# Designing a minibinder for a putative transposase

The target is a putative transposase from Cyanophyceae.

Target sequence: MAGVTKVKIEESAEELRELLKKQKTALGKERIQALYLLKIGQVRTIQDLAVVLGRGSATVQRWLKAYTELGIASLVSRKKQGCFIP

Starting binder: HLSMSEILEIIENLFEDLEASYSSPSLNLSGEERRRRLEEIRKMLRIISRLKEIHKRNPGISFEEISRIFMELKRENFQ

Folding the sequences together gives this model.
């Protein structure tokens, strides 16, 4: 069942909204937006999330994998030294 | 639990922020990729505006029906 998400979003919807206000890059905003949309129940599958975001499913899957393995810090905007999570 | 009105406004605000962010060059995107992304963001804003109008005219519309209309509008705007 490709696209059915098993990702549990640990942060509250309010915490995610606060993080969005602090994002300094467009990609950072998109990554936190993906988590927020999953958290509030807007979309249930990775495919639907990708359609809403206008991204490829592989890109969204990479973001969610990074989140699952490394936590929210892997997705938030901060000073980057050439590091990029596509 | 967020209302339909709150959800649509939140999504609109997110894409407005993205539009502003992508209006400038990015270190990690080509100019063509940036322009393509900006076009998609602007299409999303048009769709969201349409969904807000539909919800305003039909306040009892379900989340599933709004989602179905969203998906249909996305298909039409990729023509």
């Amino acid at each position: 069942m490709a696209g059915v998400t098993k990702v549990k979003i640990e942060e509250s919807a309010e915490e995610l909204r606060e993080l969005l206000k602090k994002q300094k890059t467009a990609l950072g905003k998109e990554r936190i937006q993906a988590l927020y949309l999953l958290k509030i129940g807007q979309v249930r599958t990775i495919q639907d999330l990708a359609v809403v975001l206008g991204r490829g499913s592989a890109t969204v899957q990479r973001w969610l994998k990074a989140y699952t393995e490394l936590g929210i810090a892997s997705l938030v905007s901060r000073k980057k030294q050439g590091c990029f999570i596509p | 639990h967020l209302s339909m009105s709150e959800i649509l406004e939140i999504i609109e605000n997110l894409f407005e922020d993205l539009e502003a962010s992508y209006s400038s060059p990015s270190l990690n995107l080509s100019g063509e990729e940036r322009r393509r992304r900006l076009e998609e963001i602007r299409k999303m804003l048009r769709i969201i505006s349409r969904l807000k109008e539909i919800h305003k005219r039909n306040p009892g519309i379900s989340f599933e029906e709004i989602s179905r209309i969203f998906m249909e509008l996305k298909r039409e705007n990729f023509q």

All structures and outcomes here come from computation, and none has been measured in the laboratory.

## Candidate 1

Problem: Each candidate is built on and compared with the reference, the best design so far, which is initially the starting binder. Its L14, in helix 1, rests against target Q33. What does L14T do?

Solution: It ranks far lower, and no reliable binding pose is found. Threonine is shorter and less suited to a helix, but the contacts alone do not explain so large a loss.

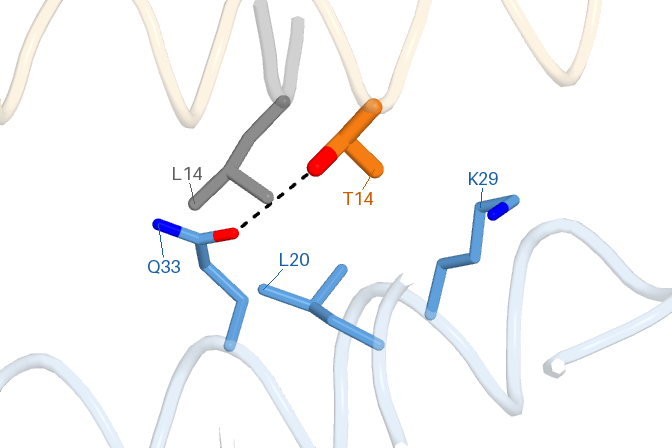
Close-up of L14T near target L20, K29 and Q33, with the old side chain in gray, the new one in orange and the target's residues in blue. Throughout, dashed lines are the polar contacts of just the one model drawn; the text follows the consensus of the predictions, so the two can differ.

## Candidate 2

Problem: In binder helix 1, I7 leans on target Q42 and F15 grazes target V52. Binder F63, in helix 3, brushes target Q42, while loop residue N28 has no lasting contact. How does I7T/F15E/N28L/F63L fare?

Solution: The combination is predicted to be highly damaging and yields no dependable pose. Shrinking or polarizing hydrophobic side chains may weaken both the interface and the binder's core, though no single mutation can be blamed.

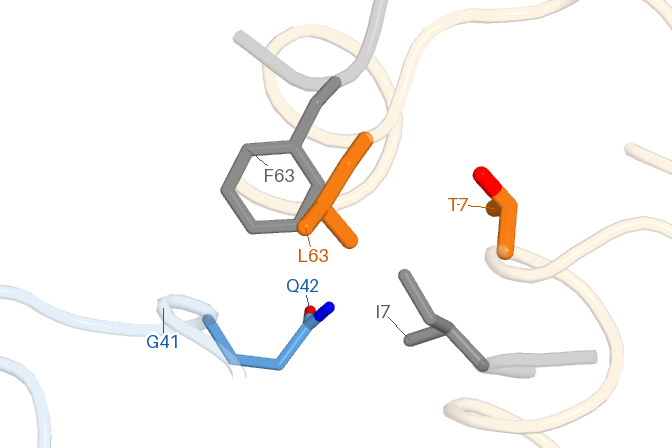
F63L and I7T, overlaid on the reference pose, beside target G41 and Q42.

## Candidate 3

Problem: Binder S26 lies in a loop and makes no consistent contact with the target. What follows from S26D?

Solution: The modelled interaction gets stronger, and this candidate becomes the reference. D26 only skims target T25, A26 and L27, too lightly to explain the gain. Its negative charge may suit this spot, where a target helix begins and lysines are plentiful.

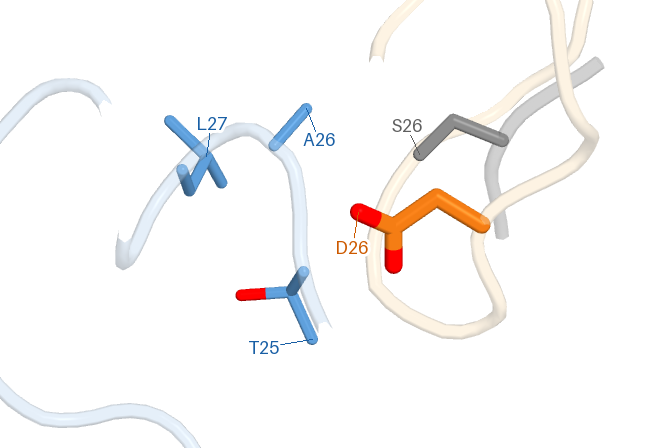
S26D beside target T25, A26 and L27.

## Candidate 4

Problem: Binder Y22, in helix 1, sits against target A26 and hydrogen-bonds to target E30 and R55. What is the effect of Y22K?

Solution: Predicted binding is sharply diminished, with no trustworthy pose. Lysine could in principle pair with E30, but it lacks a ring for packing and cannot accept a hydrogen bond from R55. Tyrosine's hydroxyl both donates and accepts, which probably suits these oppositely charged neighbors.

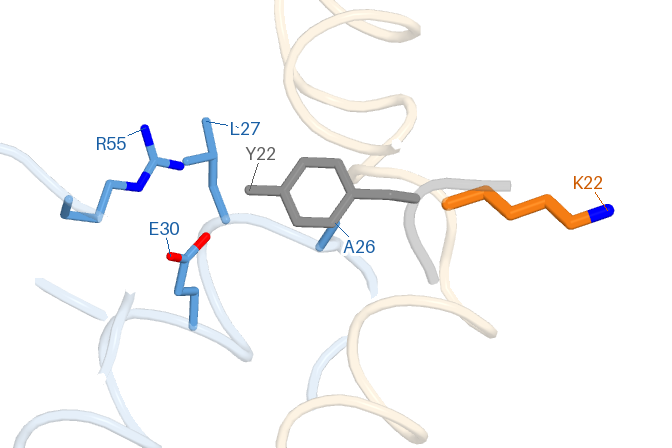
Y22K, overlaid on the reference pose, with target A26, L27, E30 and R55.

## Candidate 5

Problem: Binder R37, in helix 2, forms a salt bridge with target E30 and hydrogen-bonds to the backbone of target L53 and G54. It also lies against target R55 despite their like charges. How does R37K compare?

Solution: It ranks much lower, and the complex cannot be placed with confidence. The charge is unchanged, so geometry is the likely cause. Arginine's broad, flat guanidinium group can reach an acid and backbone carbonyls together, which is harder for lysine's single amino group.

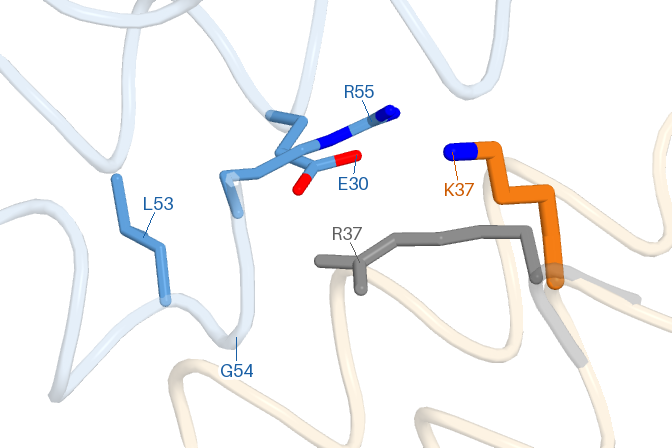
R37K, overlaid on the reference pose, with target E30, L53, G54 and R55.

## Candidate 6

Problem: In the current reference, binder L14 lies against target Q33, Y36 and L37, with a backbone hydrogen bond to Q33. What happens with L14K?

Solution: The modelled interaction gets much weaker, and no convincing pose emerges. A positive charge may be unwelcome near target K29, although neutral threonine also fares badly, so charge cannot be the whole story.

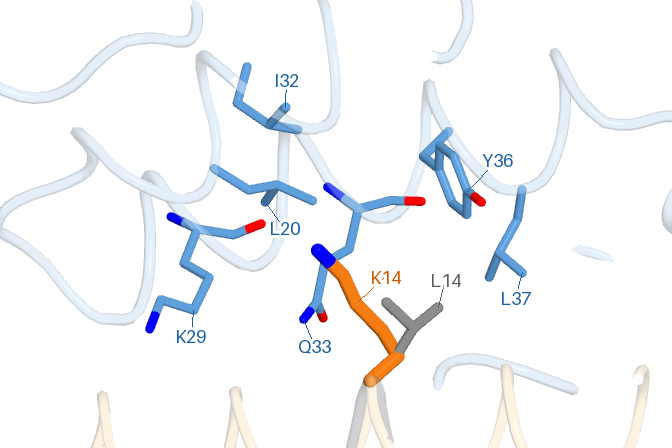
L14K, overlaid on the reference pose, with target L20, K29, I32, Q33, Y36 and L37.

## Candidate 7

Problem: Binder L18, in helix 1, nestles against target K29, E30 and Q33. Where does L18A rank?

Solution: It ranks far below the reference. The binder adopts another pose, in which A18 scarcely reaches target K29. Leucine probably covers the nonpolar stems of these polar side chains, a surface that a methyl group cannot span.

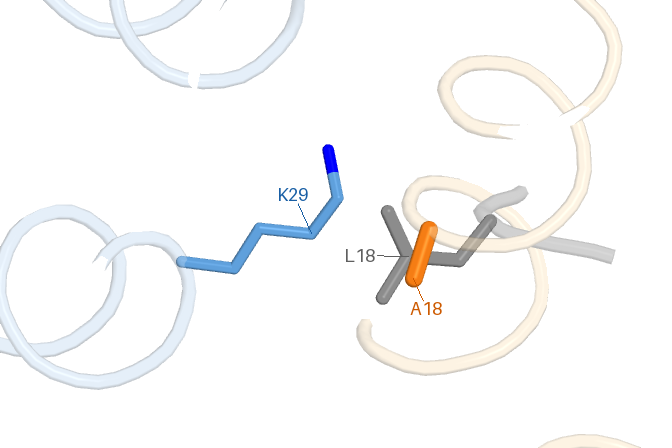
L18A near target K29, with the two binders superposed.

## Candidate 8

Problem: In binder helix 1, L14 touches target Q33, Y36 and L37, and F15 rests on target V52 and L53. In helix 3, S67 has no stable contact, while K74 lies on target V51 and hydrogen-bonds to its backbone. What does L14W/F15Y/S67M/K74R do?

Solution: This set is predicted to boost binding, and all four mutations enter the reference. W14 lies against target E30, Q33 and L53. Y15 keeps the contact with L53 and adds hydrogen bonds to the backbone of target V52, L53 and G54. M67 covers target D48, V51 and V52, while R74 touches target V51 and G54 and bonds to the backbone of A50 and R55.

Elsewhere, binder D17 gains a salt bridge with target K29, F63 settles on target Q42, and L18 trades target Q33 for A26. Fuller packing and bonds to exposed backbone at the end of a target helix plausibly help, but the credit belongs to the set.

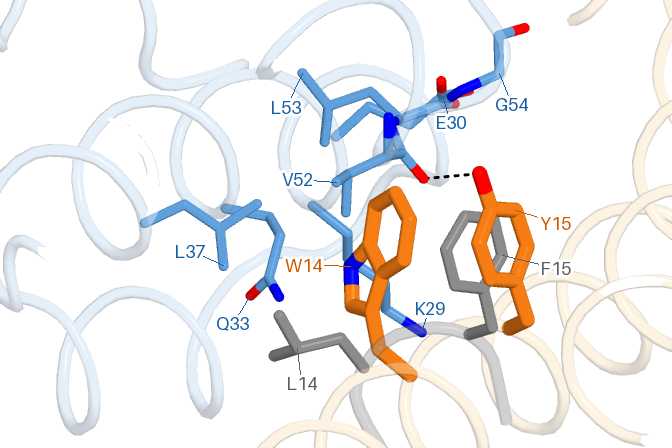
L14W and F15Y with target K29, E30, Q33, L37, V52, L53 and G54.

## Candidate 9

Problem: Binder W14 now contacts target E30, Q33 and L53. How does W14D change the prediction?

Solution: The mutation is predicted to be advantageous and is carried forward. D14 forms a salt bridge with target R17 and sits against Q33, making a backbone hydrogen bond to it. Binder L2, I10 and L18 regain contact with target I40, Y36 and Q33, respectively, while L18 leaves target A26 and R74 loses its bond to target R55.

The new charge pair is a likely contributor, and removing the bulky ring may let helix 1 settle closer. Position 14 apparently does not have to be hydrophobic.

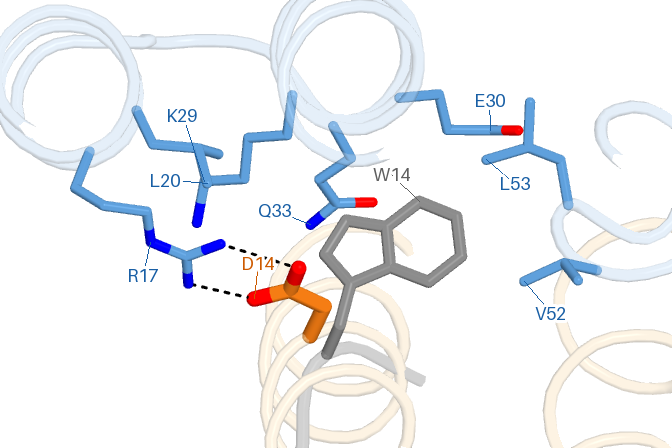
W14D with target R17, L20, K29, E30, Q33, V52 and L53.

## Candidate 10

Problem: Binder E9, L38 and N77, in helices 1, 2 and 3, make no regular contact with the target. Binder R37 still links target E30 to the backbone of L53 and G54. What comes of E9K/R37K/L38I/N77Q?

Solution: The candidate ranks far lower and has no credible pose. R37K is the chief suspect, since it is predicted to be very damaging alone, though the other mutations may contribute.

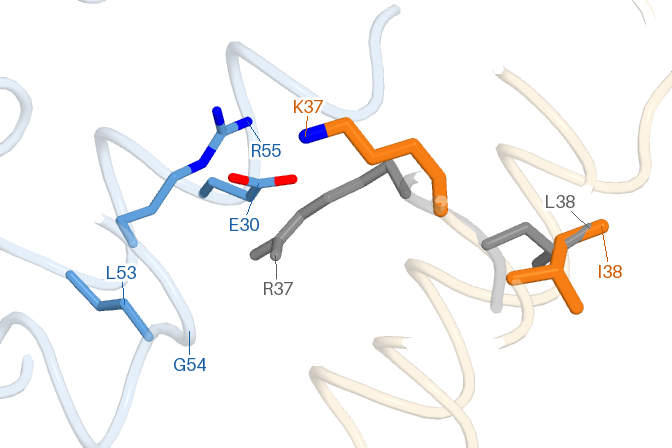
R37K and L38I with target E30, L53, G54 and R55.

## Candidate 11

Problem: Binder L27, in a loop, leans on target K80. What is the effect of L27Q?

Solution: It is predicted to be tolerated, ranking about level, and the reference keeps L27. Q27 makes no persistent contact. Binder L18 picks up target A26, and S21 stops packing against target K29. The leucine's contact with a flexible loop lysine probably adds little.

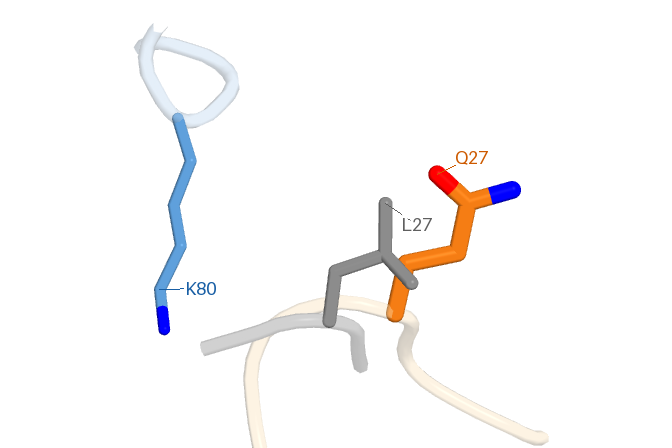
L27Q beside target K80.

## Candidate 12

Problem: Binder Y15 hydrogen-bonds to the backbone of target V52, L53 and G54, and S21 touches target A26 and bonds to K29. Binder R37 pairs with target E30, and M67 covers target D48, V51 and V52. How does Y15M/S21D/R37Q/M67K fare?

Solution: The modelled interaction gets far weaker, with no reliable pose. Methionine lacks tyrosine's hydroxyl, glutamine cannot form a salt bridge, and lysine brings charge to the target's valines. Any of these could matter, and the effect of S21D cannot be separated out.

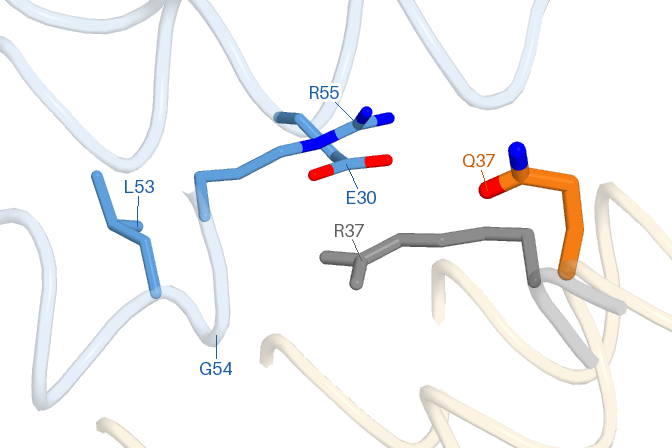
R37Q, overlaid on the reference pose, with target E30, L53, G54 and R55.

## Candidate 13

Problem: Binder R74, in helix 3, lies on target V51 and G54 and hydrogen-bonds to the backbone of A50 and V51. What does R74M do?

Solution: The ranking is essentially unchanged, and R74 stays in the reference. M74 only brushes target V51 and G54. Binder L18 gains target A26, while S21 and Y22 lose their packing against target K29 and E30, respectively. The arginine's hydrogen bonds appear dispensable, perhaps because water can replace them.

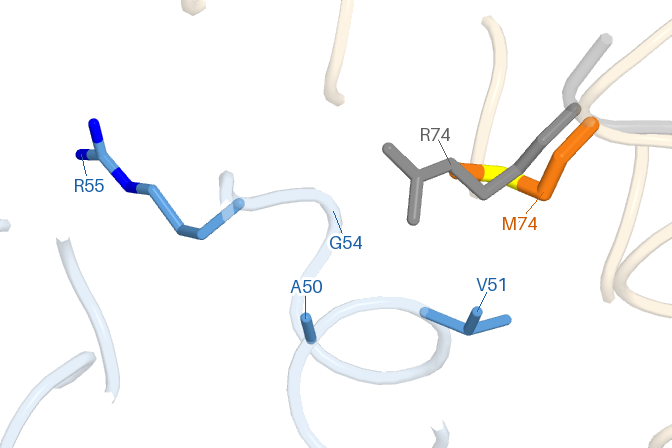
R74M with target A50, V51, G54 and R55.

## Candidate 14

Problem: In binder helix 1, I10 rests on target Y36 and I11 on target V52. In helix 3, M67 and F70 both cover target V51 and V52, with M67 also reaching D48. What follows from I10G/I11Y/M67K/F70Q?

Solution: These mutations are predicted to diminish binding greatly, and no pose is well supported. Glycine removes packing and may loosen the helix, tyrosine may crowd V52, and lysine and glutamine put polar groups on a greasy patch. Their individual shares are unknown.

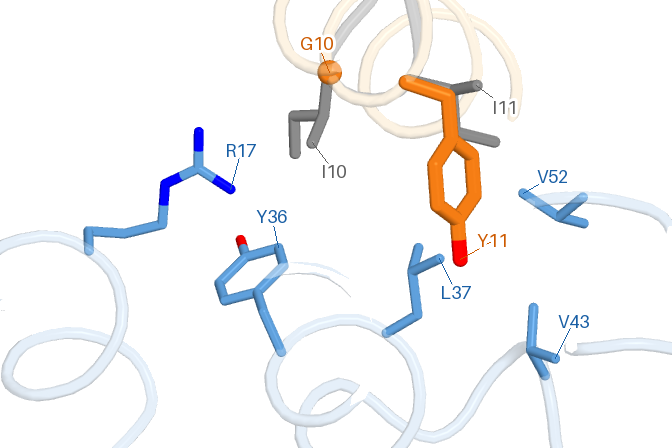
I11Y and I10G, overlaid on the reference pose, with target R17, Y36, L37, V43 and V52.

## Candidate 15

Problem: Binder loop residues L2 and D26 touch target I40 and K80, respectively. Binder Y15 and R37 both hydrogen-bond to the backbone of target L53 and G54, and R37 also pairs with E30. Where does L2G/Y15V/D26E/R37Q rank?

Solution: It ranks much lower, without a dependable pose. Changing Y15 and R37 together probably dismantles the hydrogen bonding around target G54, although effects from L2G and D26E cannot be excluded.

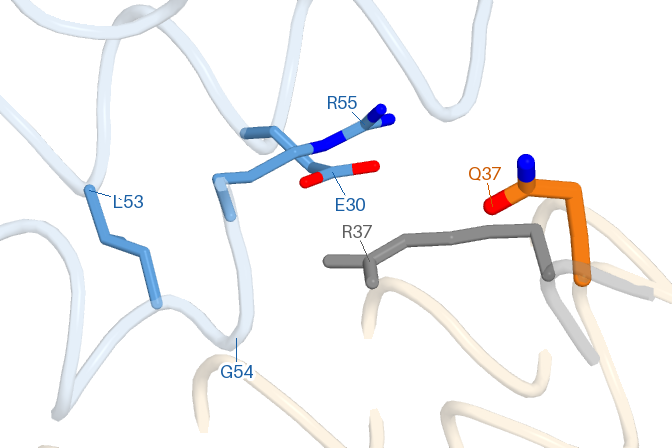
R37Q, overlaid on the reference pose, near target E30, L53, G54 and R55.

## Candidate 16

Problem: Binder D14 pairs with target R17, and D26 touches target K80. Binder R37 bridges target E30 and the backbone of L53 and G54, while R74 bonds to the backbone of target A50 and V51. What happens with D14L/D26N/R37K/R74F?

Solution: The set is predicted to be severely damaging. The binder shifts to a different pose, where L14 meets target Y36 and L37, N26 grazes target K24, and F74 lies on target V51 and V52. K37 keeps the salt bridge with target E30 but loses the backbone bonds. That fits the idea that position 37 needs more than charge, though losing both aspartates may also count.

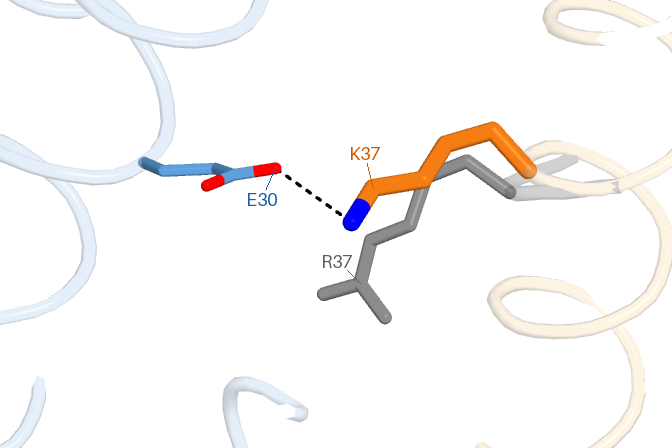
R37K near target E30, with the two binders superposed.

## Candidate 17

Problem: Binder I7 leans on target Q42, and L18 on target K29, E30 and Q33. Binder D14 and R37 form salt bridges with target R17 and E30, respectively. How does I7K/D14E/L18Y/R37Q compare?

Solution: The modelled interaction gets very much weaker, and no convincing pose is found. Losing R37 is a likely cause. The larger side chains at positions 14 and 18 may also fit poorly, but neither is tested alone, nor is I7K.

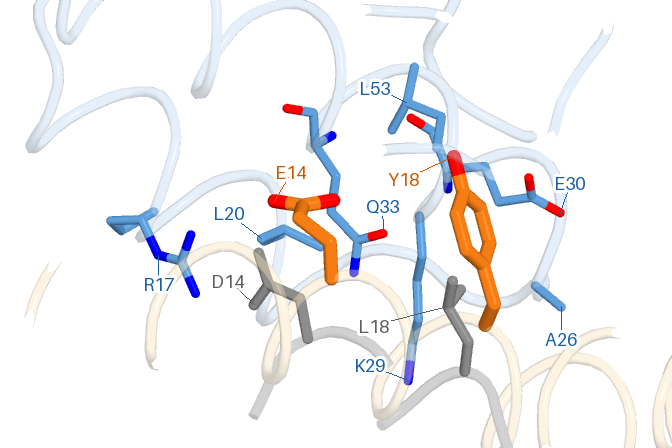
L18Y and D14E, overlaid on the reference pose, with target R17, L20, A26, K29, E30, Q33 and L53.

## The best design and what the target wants

Candidate 9 is the best overall. It differs from the starting binder by L14D/F15Y/S26D/S67M/K74R, ranks far above it and has a confidently predicted interface.

Final binder: HLSMSEILEIIENDYEDLEASYSSPDLNLSGEERRRRLEEIRKMLRIISRLKEIHKRNPGISFEEIMRIFMELRRENFQ

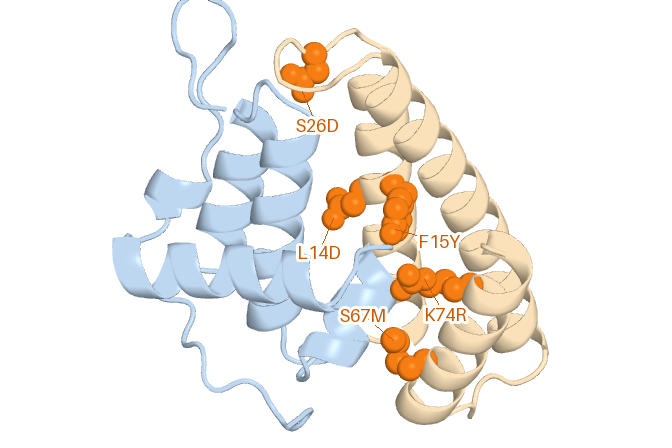
The whole final complex, with the target in pale blue, the binder in pale orange and the side chains that differ from the start as orange spheres.

The predictions favor a binder that surrounds target E30 with well-fitted side chains. Binder position 37 calls for arginine, which reaches both E30 and the backbone of L53 and G54. Position 22 favors tyrosine, bonding to target E30 and R55, and position 18 favors leucine's bulk against target K29, E30 and Q33. Lysine at 22 or 37 and alanine at 18 are best avoided.

Acidic residues appear to suit the target's basic surroundings. Aspartate is favored at binder position 14, opposite target R17, and at position 26, near target K80, while binder D17 pairs with target K29. Threonine and lysine are poor choices at position 14.

The predictions also favor hydrophobic cover for target V51 and V52, supplied by binder I11, M67, F70 and M71, with Y15 bonding to the adjacent backbone. This evidence comes only from contacts and combined mutations, but it argues against stripping away that cover. Binder positions 27 and 74 look more forgiving, accepting glutamine and methionine, respectively, with little predicted change.